# Fitting a nanobody to a thioesterase β-sheet

An exposed β-sheet is a chemically awkward site: greasy side chains lie between charged ones, and backbone groups along its edge are content to hydrogen bond with water. A binder has to cover the nonpolar parts while replacing any polar partners it displaces. Here the sheet belongs to a thioesterase domain-containing protein from a Euryarchaeota archaeon, and the binder is a nanobody.

Target sequence: MSDELSQPSKINGISKSLGIEMKSFGDGVAVFEVTVTEKHLNKGGVAFGGLHASLLDSSMGAALVSTLKVDEWCATGNLTINYLEASFLGDNLISTGRIVRRGKTLAHLFGEIIDENGKIHANATGIWNIWSSKPHKFSNKNK

Starting nanobody: QVQLQESGGGLVQPGGSLRLSCAASGTIVKKSVVGWYRQAPGKERELVASIYRDGGIKYAESVEGRFTISRDNVKNTLYLQMNSLKPEDTAMYYCRDYVNMSWGQGTQVTVSS

The predicted pose of the binder on its target:
Amino acid sequence: MSDELSQPSKINGISKSLGIEMKSFGDGVAVFEVTVTEKHLNKGGVAFGGLHASLLDSSMGAALVSTLKVDEWCATGNLTINYLEASFLGDNLISTGRIVRRGKTLAHLFGEIIDENGKIHANATGIWNIWSSKPHKFSNKNK
Amino acid sequence: QVQLQESGGGLVQPGGSLRLSCAASGTIVKKSVVGWYRQAPGKERELVASIYRDGGIKYAESVEGRFTISRDNVKNTLYLQMNSLKPEDTAMYYCRDYVNMSWGQGTQVTVSS
């Protein structure tokens, strides 16, 4: 069994399409950022809450991944978000994810989104599941 | 119990220089994401510069080329070297530890002839 820690994953999928960028990764912490653009806005002219959710899930998940051995796997089990301030076009959002407590099969995580003024736009708590090896149900080749 | 203490502010003429310090305790600057913010009278607080764990740095456009963020991992201290100061740089300057979500109390910088 390898003792080597996991490396940060390349941003892809929904995170890439939203313009989310990883800025820091390691020691149970990760920082992700995004600038709010037209594609993020709902019909009311504020950023859609899915943007914040994507940002928080990414930063919190990466925080946990930074402590995983290369053979280990994790997946989001629960993500609870408090939306505290509206985000507007041009806002620079910074999401910090960190481990509150990691056990063998579960981790408790916390995340916070601030803007360039240091105002909190959202925070979150969550639970991630941990496996000692990648479950077959998450294999891309099984489909 | 993260404590961040800023120092090094003061009154300076336009074109002058100042170096701000942020002494940290209860957190390890090398293992964190840290930065400087400022708030001018009547304005919203704004990011000035950040330094990430891997050493990557971000500056606000208005200060790039004039300000330099750095850290001293032995002293556990964050710095902001401010050169070519302008009246619009007048503000209360705060340090921030993103990981512990902590702010310092601030140090005043005043640029005036």

The structures are computed, and each change in affinity is a model's estimate, not a measurement. Numbering runs sequentially along each chain rather than following an antibody scheme. Mutations are always in the binder, and each trial is compared with the parent sequence, meaning the best design so far.

## The CDR2 turn and nearby positions

Trial 1 combines R53->K in CDR2 with Y98->V in CDR3, and predicted affinity decreases. In the parent sequence, R53 forms a salt bridge with target D27 and hydrogen bonds to the target's G26 backbone, while Y98 rests on target I94 and I114. Valine may be too short to cover those isoleucines, but the variant cannot be placed reliably, so the cause stays open.

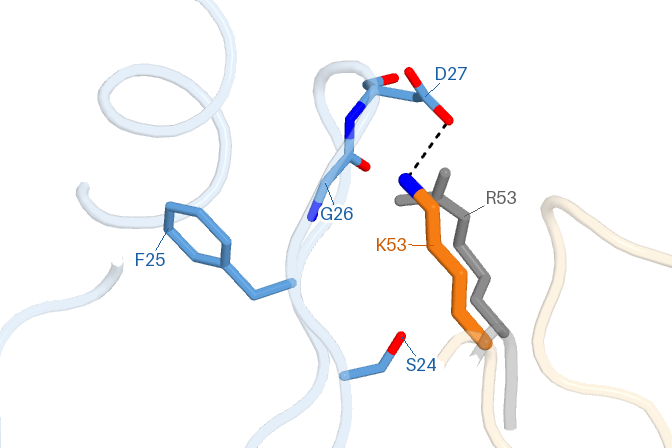
R53->K near target S24, F25, G26 and D27, with the old side chain gray, the new one orange and target residues blue. Dashes in these pictures mark polar contacts in a single prediction; a bond that most other predictions lack is treated as absent in the text.

Trial 2 makes V33->A in CDR1 along with R53->G, and predicted affinity increases. Binder A33 still touches target V31. G53 gives up the salt bridge but hydrogen bonds through its backbone to target S24. Binder K31 now lies against target G26 and D27, and Y52 reaches target V31. Smaller residues may let the loops settle closer, though neither mutation is tested alone. Both carry forward.

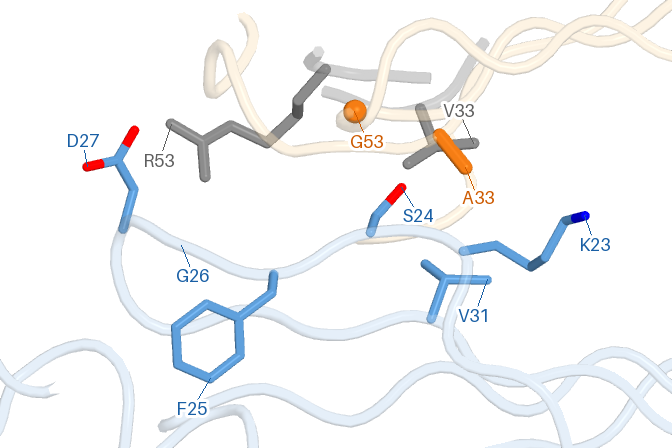
R53->G and V33->A near target K23 through D27 and V31.

Trial 3 pairs A33->T with R96->A in CDR3, and predicted affinity decreases sharply. Threonine puts a branched, polar side chain where A33 meets target V31. Alanine cannot supply R96's salt bridge to target E112 or its contact with target I114. Losing the charge pair is a plausible cause, but no dependable complex emerges to separate the effects.

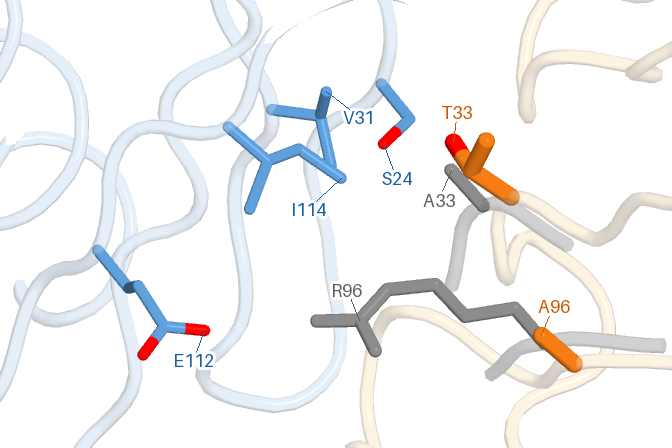
A33->T and R96->A with target S24, V31, E112 and I114.

## CDR2 and CDR3 across the sheet

Trial 4 introduces Y52->F and V99->A, giving a large increase in predicted affinity. F52 keeps the ring against target K23 and V31 but drops the hydrogen bond to target E33. A99 stays on target V29 while losing its contacts with target R98, which binder M101 now touches. Binder G53 gains a backbone hydrogen bond to the target's K23 backbone, and binder K31 leaves target D27. The pair seems to improve the backbone fit, and both mutations join the parent sequence.

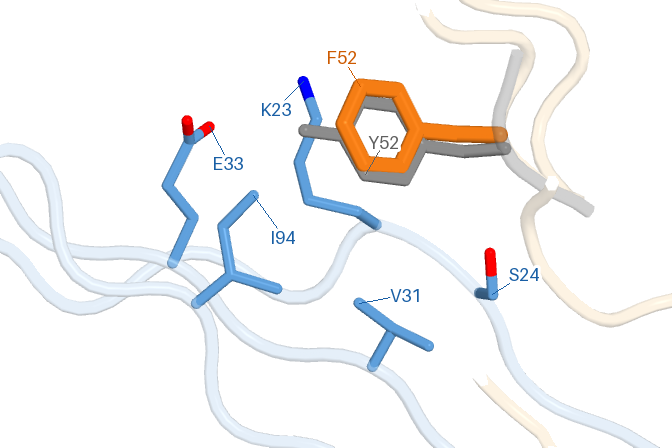
Y52->F among target K23, S24, V31, E33 and I94.

With S32->G and Y98->F in trial 5, predicted affinity decreases. Binder S32 only grazes the target, and F98 still covers target I94 and I114, so the local contacts explain little. Elsewhere, binder K58 loses its hydrogen bond to target N92, and binder V29 slips off target V29. A looser CDR1 or the missing hydroxyl could be responsible.

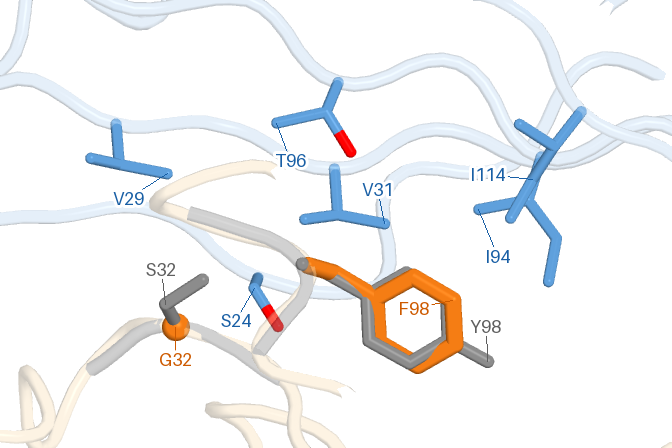
Y98->F and S32->G with target S24, V29, V31, I94, T96 and I114.

Trial 6 tries A33->Y and G53->Q, and predicted affinity decreases steeply. Binder Y33 makes new contacts with target K23 and E33, including a hydrogen bond to the latter. However, Q53 trades glycine's bonds to target K23 and S24 for one to the target's F25 backbone. Binder F52 also leaves target V31, and binder V29 and K31 lose their contacts. The added bulk probably disturbs a close fit.

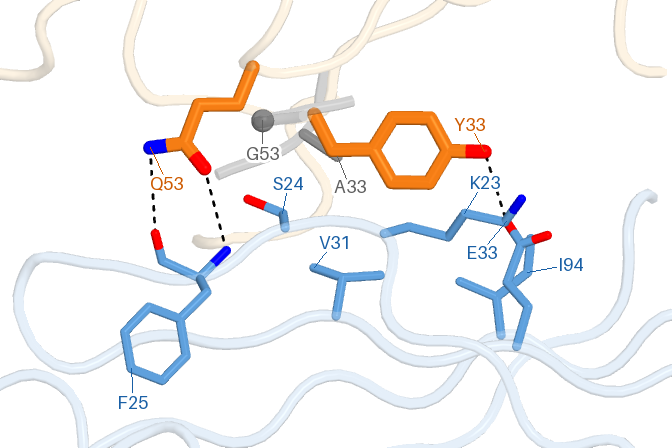
A33->Y and G53->Q beside target K23, S24, F25, V31, E33 and I94.

Trial 7 makes A99->G alone, and predicted affinity increases. Alanine sits against target V29, whereas glycine merely brushes that area. The gains appear in CDR2, where F52 reaches target I94 and D54 forms a salt bridge with target K23, although binder V29 loses its contact. Removing the methyl group may let the whole nanobody seat differently. G99 is kept.

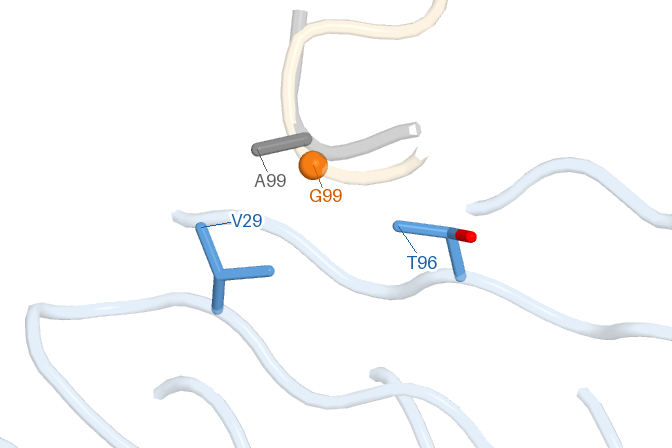
A99->G next to target V29 and T96.

In trial 8, D54->S and M101->F leave predicted affinity essentially unchanged. S54 keeps the backbone pairing with target K23 but loses the salt bridge. F101 covers much the same patch as methionine: target T96, R98, F110 and E112, though not G111. Binder S32 and V29 gain contacts while F52 and G53 lose some, so the changes may offset one another. The parent sequence stays.

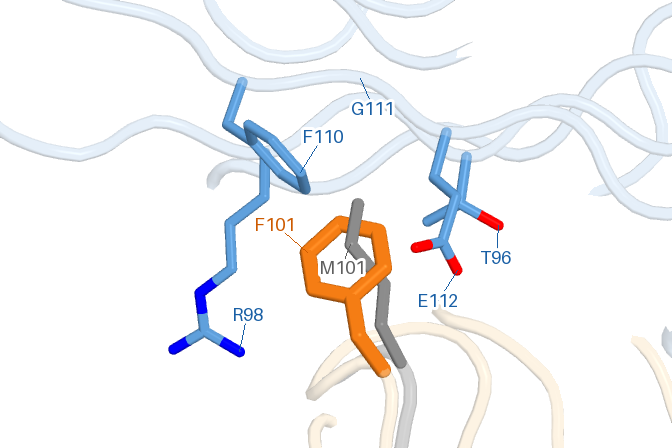
M101->F against target T96, R98, F110, G111 and E112.

## CDR1 and the surrounding contacts

Trial 9 tests S32->L, with no real change in predicted affinity. Serine skims target S24, V29 and V31, and leucine finds no lasting contact, so the extra nonpolar surface apparently goes unused.

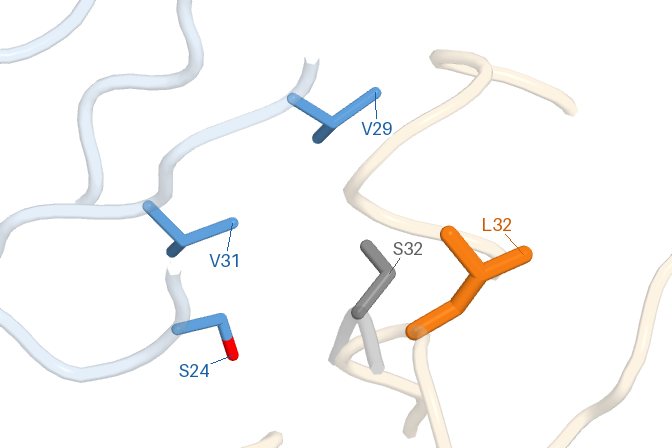
S32->L near target S24, V29 and V31.

Predicted affinity also holds level with K58->R in CDR2, trial 10. Arginine preserves the salt bridge to target E33, but it loses the hydrogen bond to target N92 and comes near the like charge of target K23. Keeping the salt bridge may be enough here.

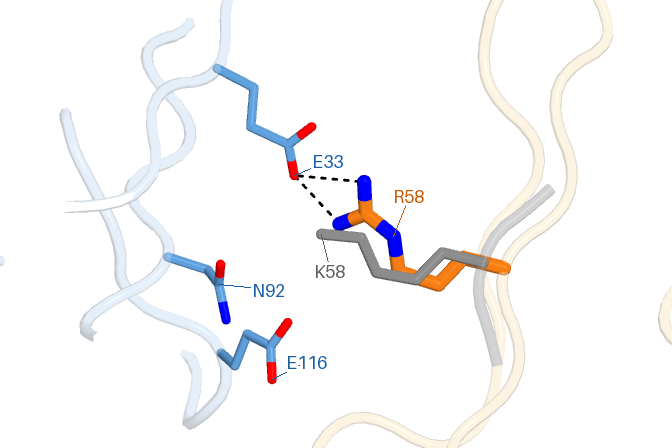
K58->R with target E33, N92 and E116.

Trial 11 combines K30->S with S32->L, and predicted affinity stays about the same. Neither new side chain engages the target consistently, and binder F52 loses its contact with target V31 at no evident cost.

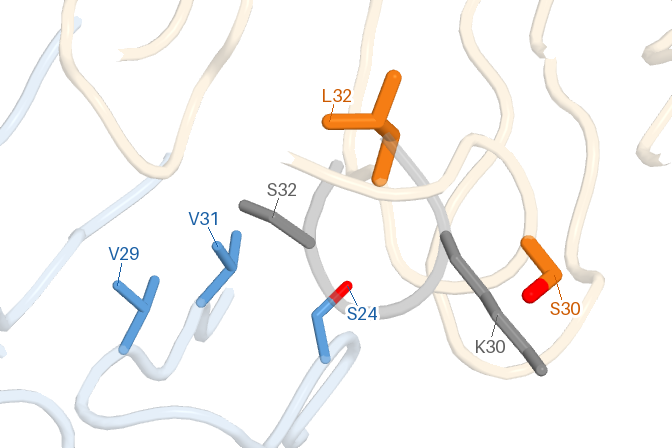
S32->L and K30->S, with target S24, V29 and V31.

Trial 12 couples I28->K with S32->L, and predicted affinity decreases. Binder position 28 has no persistent target contact before or after, L32 again has none, and R96 even gains one with target I114, so the contacts don't explain the loss. Since S32->L is neutral alone, suspicion falls on I28->K or the combination, perhaps through a change in loop shape.

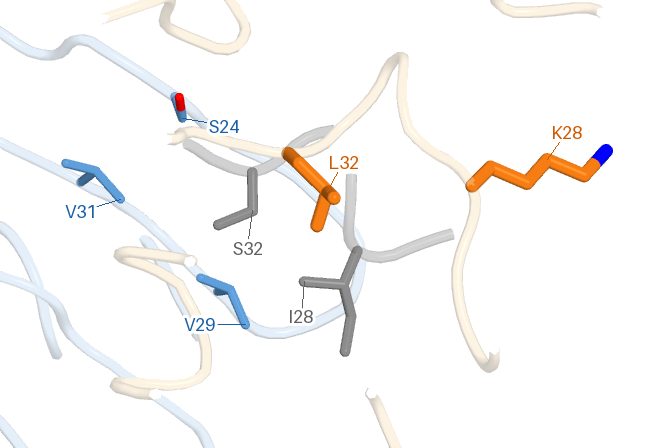
S32->L and I28->K, with target S24, V29 and V31.

S32->R and F52->D in trial 13 bring a large decrease in predicted affinity. R32 reaches target V29, but D52 keeps only target K23, abandoning the ring's contacts with target V31 and I94. Binder G53 and D54 also lose backbone hydrogen bonds to target S24 and K23, respectively. A carboxylate is probably a poor cover for this nonpolar patch, though R32 may contribute.

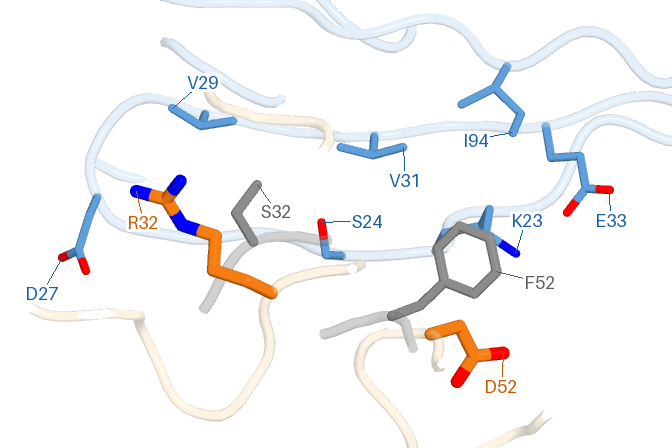
F52->D and S32->R with target K23, S24, D27, V29, V31, E33 and I94.

Trial 14 makes G53->S and Y98->G, and predicted affinity decreases heavily. In the parent sequence, G53 bonds to target K23 and S24, while Y98 covers target I94 and I114 and bonds through its backbone to target T96. The variant has no trustworthy docked structure. Serine could crowd the turn, and glycine removes the ring altogether, so either might be costly.

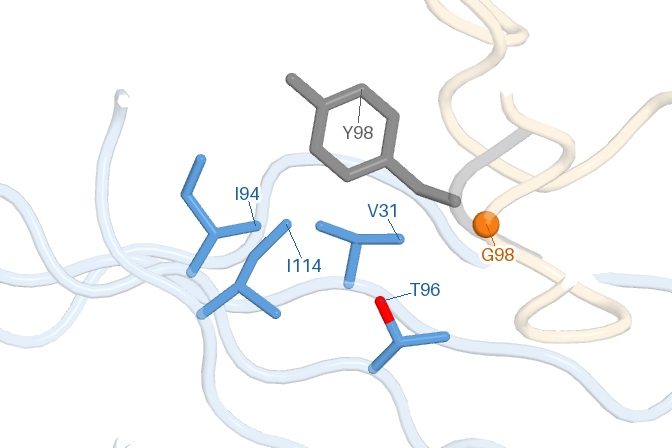
Y98->G near target V31, I94, T96 and I114.

K30->S on its own, in trial 15, makes no appreciable difference to predicted affinity. Neither lysine nor serine holds a contact with the target, which fits trial 11.

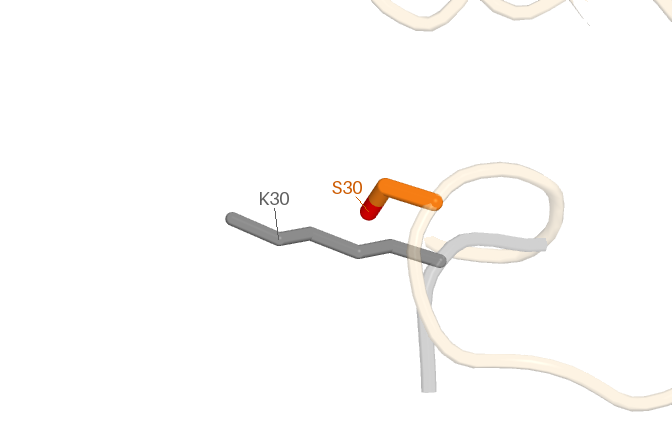
K30->S, with no target residue close enough to draw.

Trial 16 makes K58->T, and predicted affinity decreases drastically. Lysine's salt bridge to target E33 and hydrogen bond to target N92 both disappear, and the short, neutral threonine replaces neither. Because arginine is tolerated without the N92 bond, the long, positively charged side chain is probably what matters.

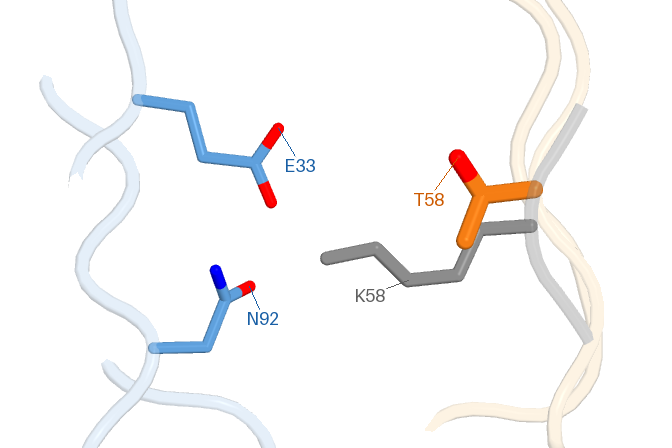
K58->T beside target E33 and N92.

Trial 17 tries V34->L in CDR1, and predicted affinity is effectively unchanged. Neither side chain keeps contact with the target, and the conservative swap appears to be tolerated.

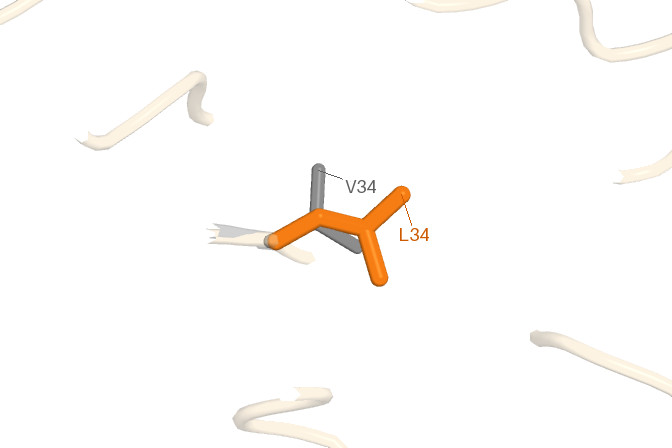
V34->L, with no target residue near enough to show.

## The whole interface

The best design is the one from trial 7, carrying V33->A, Y52->F, R53->G and V99->G. Its predicted affinity is far above that of the starting nanobody, and its interface is modelled with confidence.

Final nanobody: QVQLQESGGGLVQPGGSLRLSCAASGTIVKKSAVGWYRQAPGKERELVASIFGDGGIKYAESVEGRFTISRDNVKNTLYLQMNSLKPEDTAMYYCRDYGNMSWGQGTQVTVSS

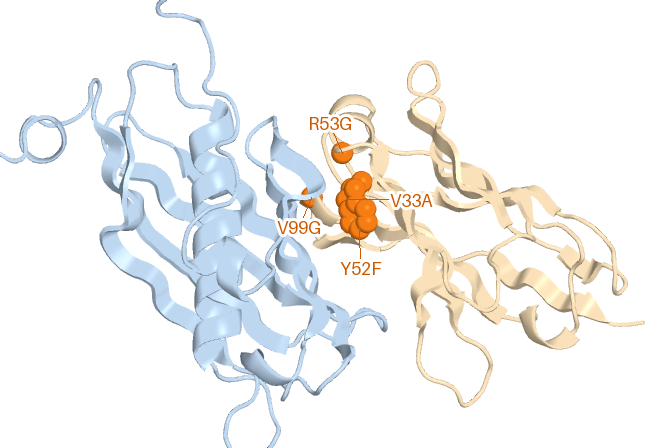
The final complex, with the target pale blue, the binder pale orange and side chains that differ from the start as orange spheres.

The predictions favor aromatic cover for the sheet's nonpolar residues, with binder F52 on target V31 and I94 and binder Y98 on target I94 and I114. Binder M101 lies over the patch around target F110, where phenylalanine may also serve. In the framework, Y37, L47 and W103 meet the target's E116 to G118 loop, though no trial tests them.

Around that core, the predictions favor matched charges. The clearest case is lysine or arginine at binder position 58, facing target E33. Binder R96 pairs with target E112 and looks worth keeping, although it is never changed alone. The salt bridge from binder D54 to target K23 seems more dispensable.

Small residues appear to let the backbone of binder G53 and D54 pair with the target strand at K23. Glycine at binder position 99 has direct support, while G53 and A33 are supported only in combination. The predictions argue against added bulk at those three positions, a charge at 52, a small residue at 98, or a short neutral one at 58. The swaps tried at binder positions 30, 32 and 34 offer no predicted gain, and the I28->K variant warns that a residue without target contacts may still matter.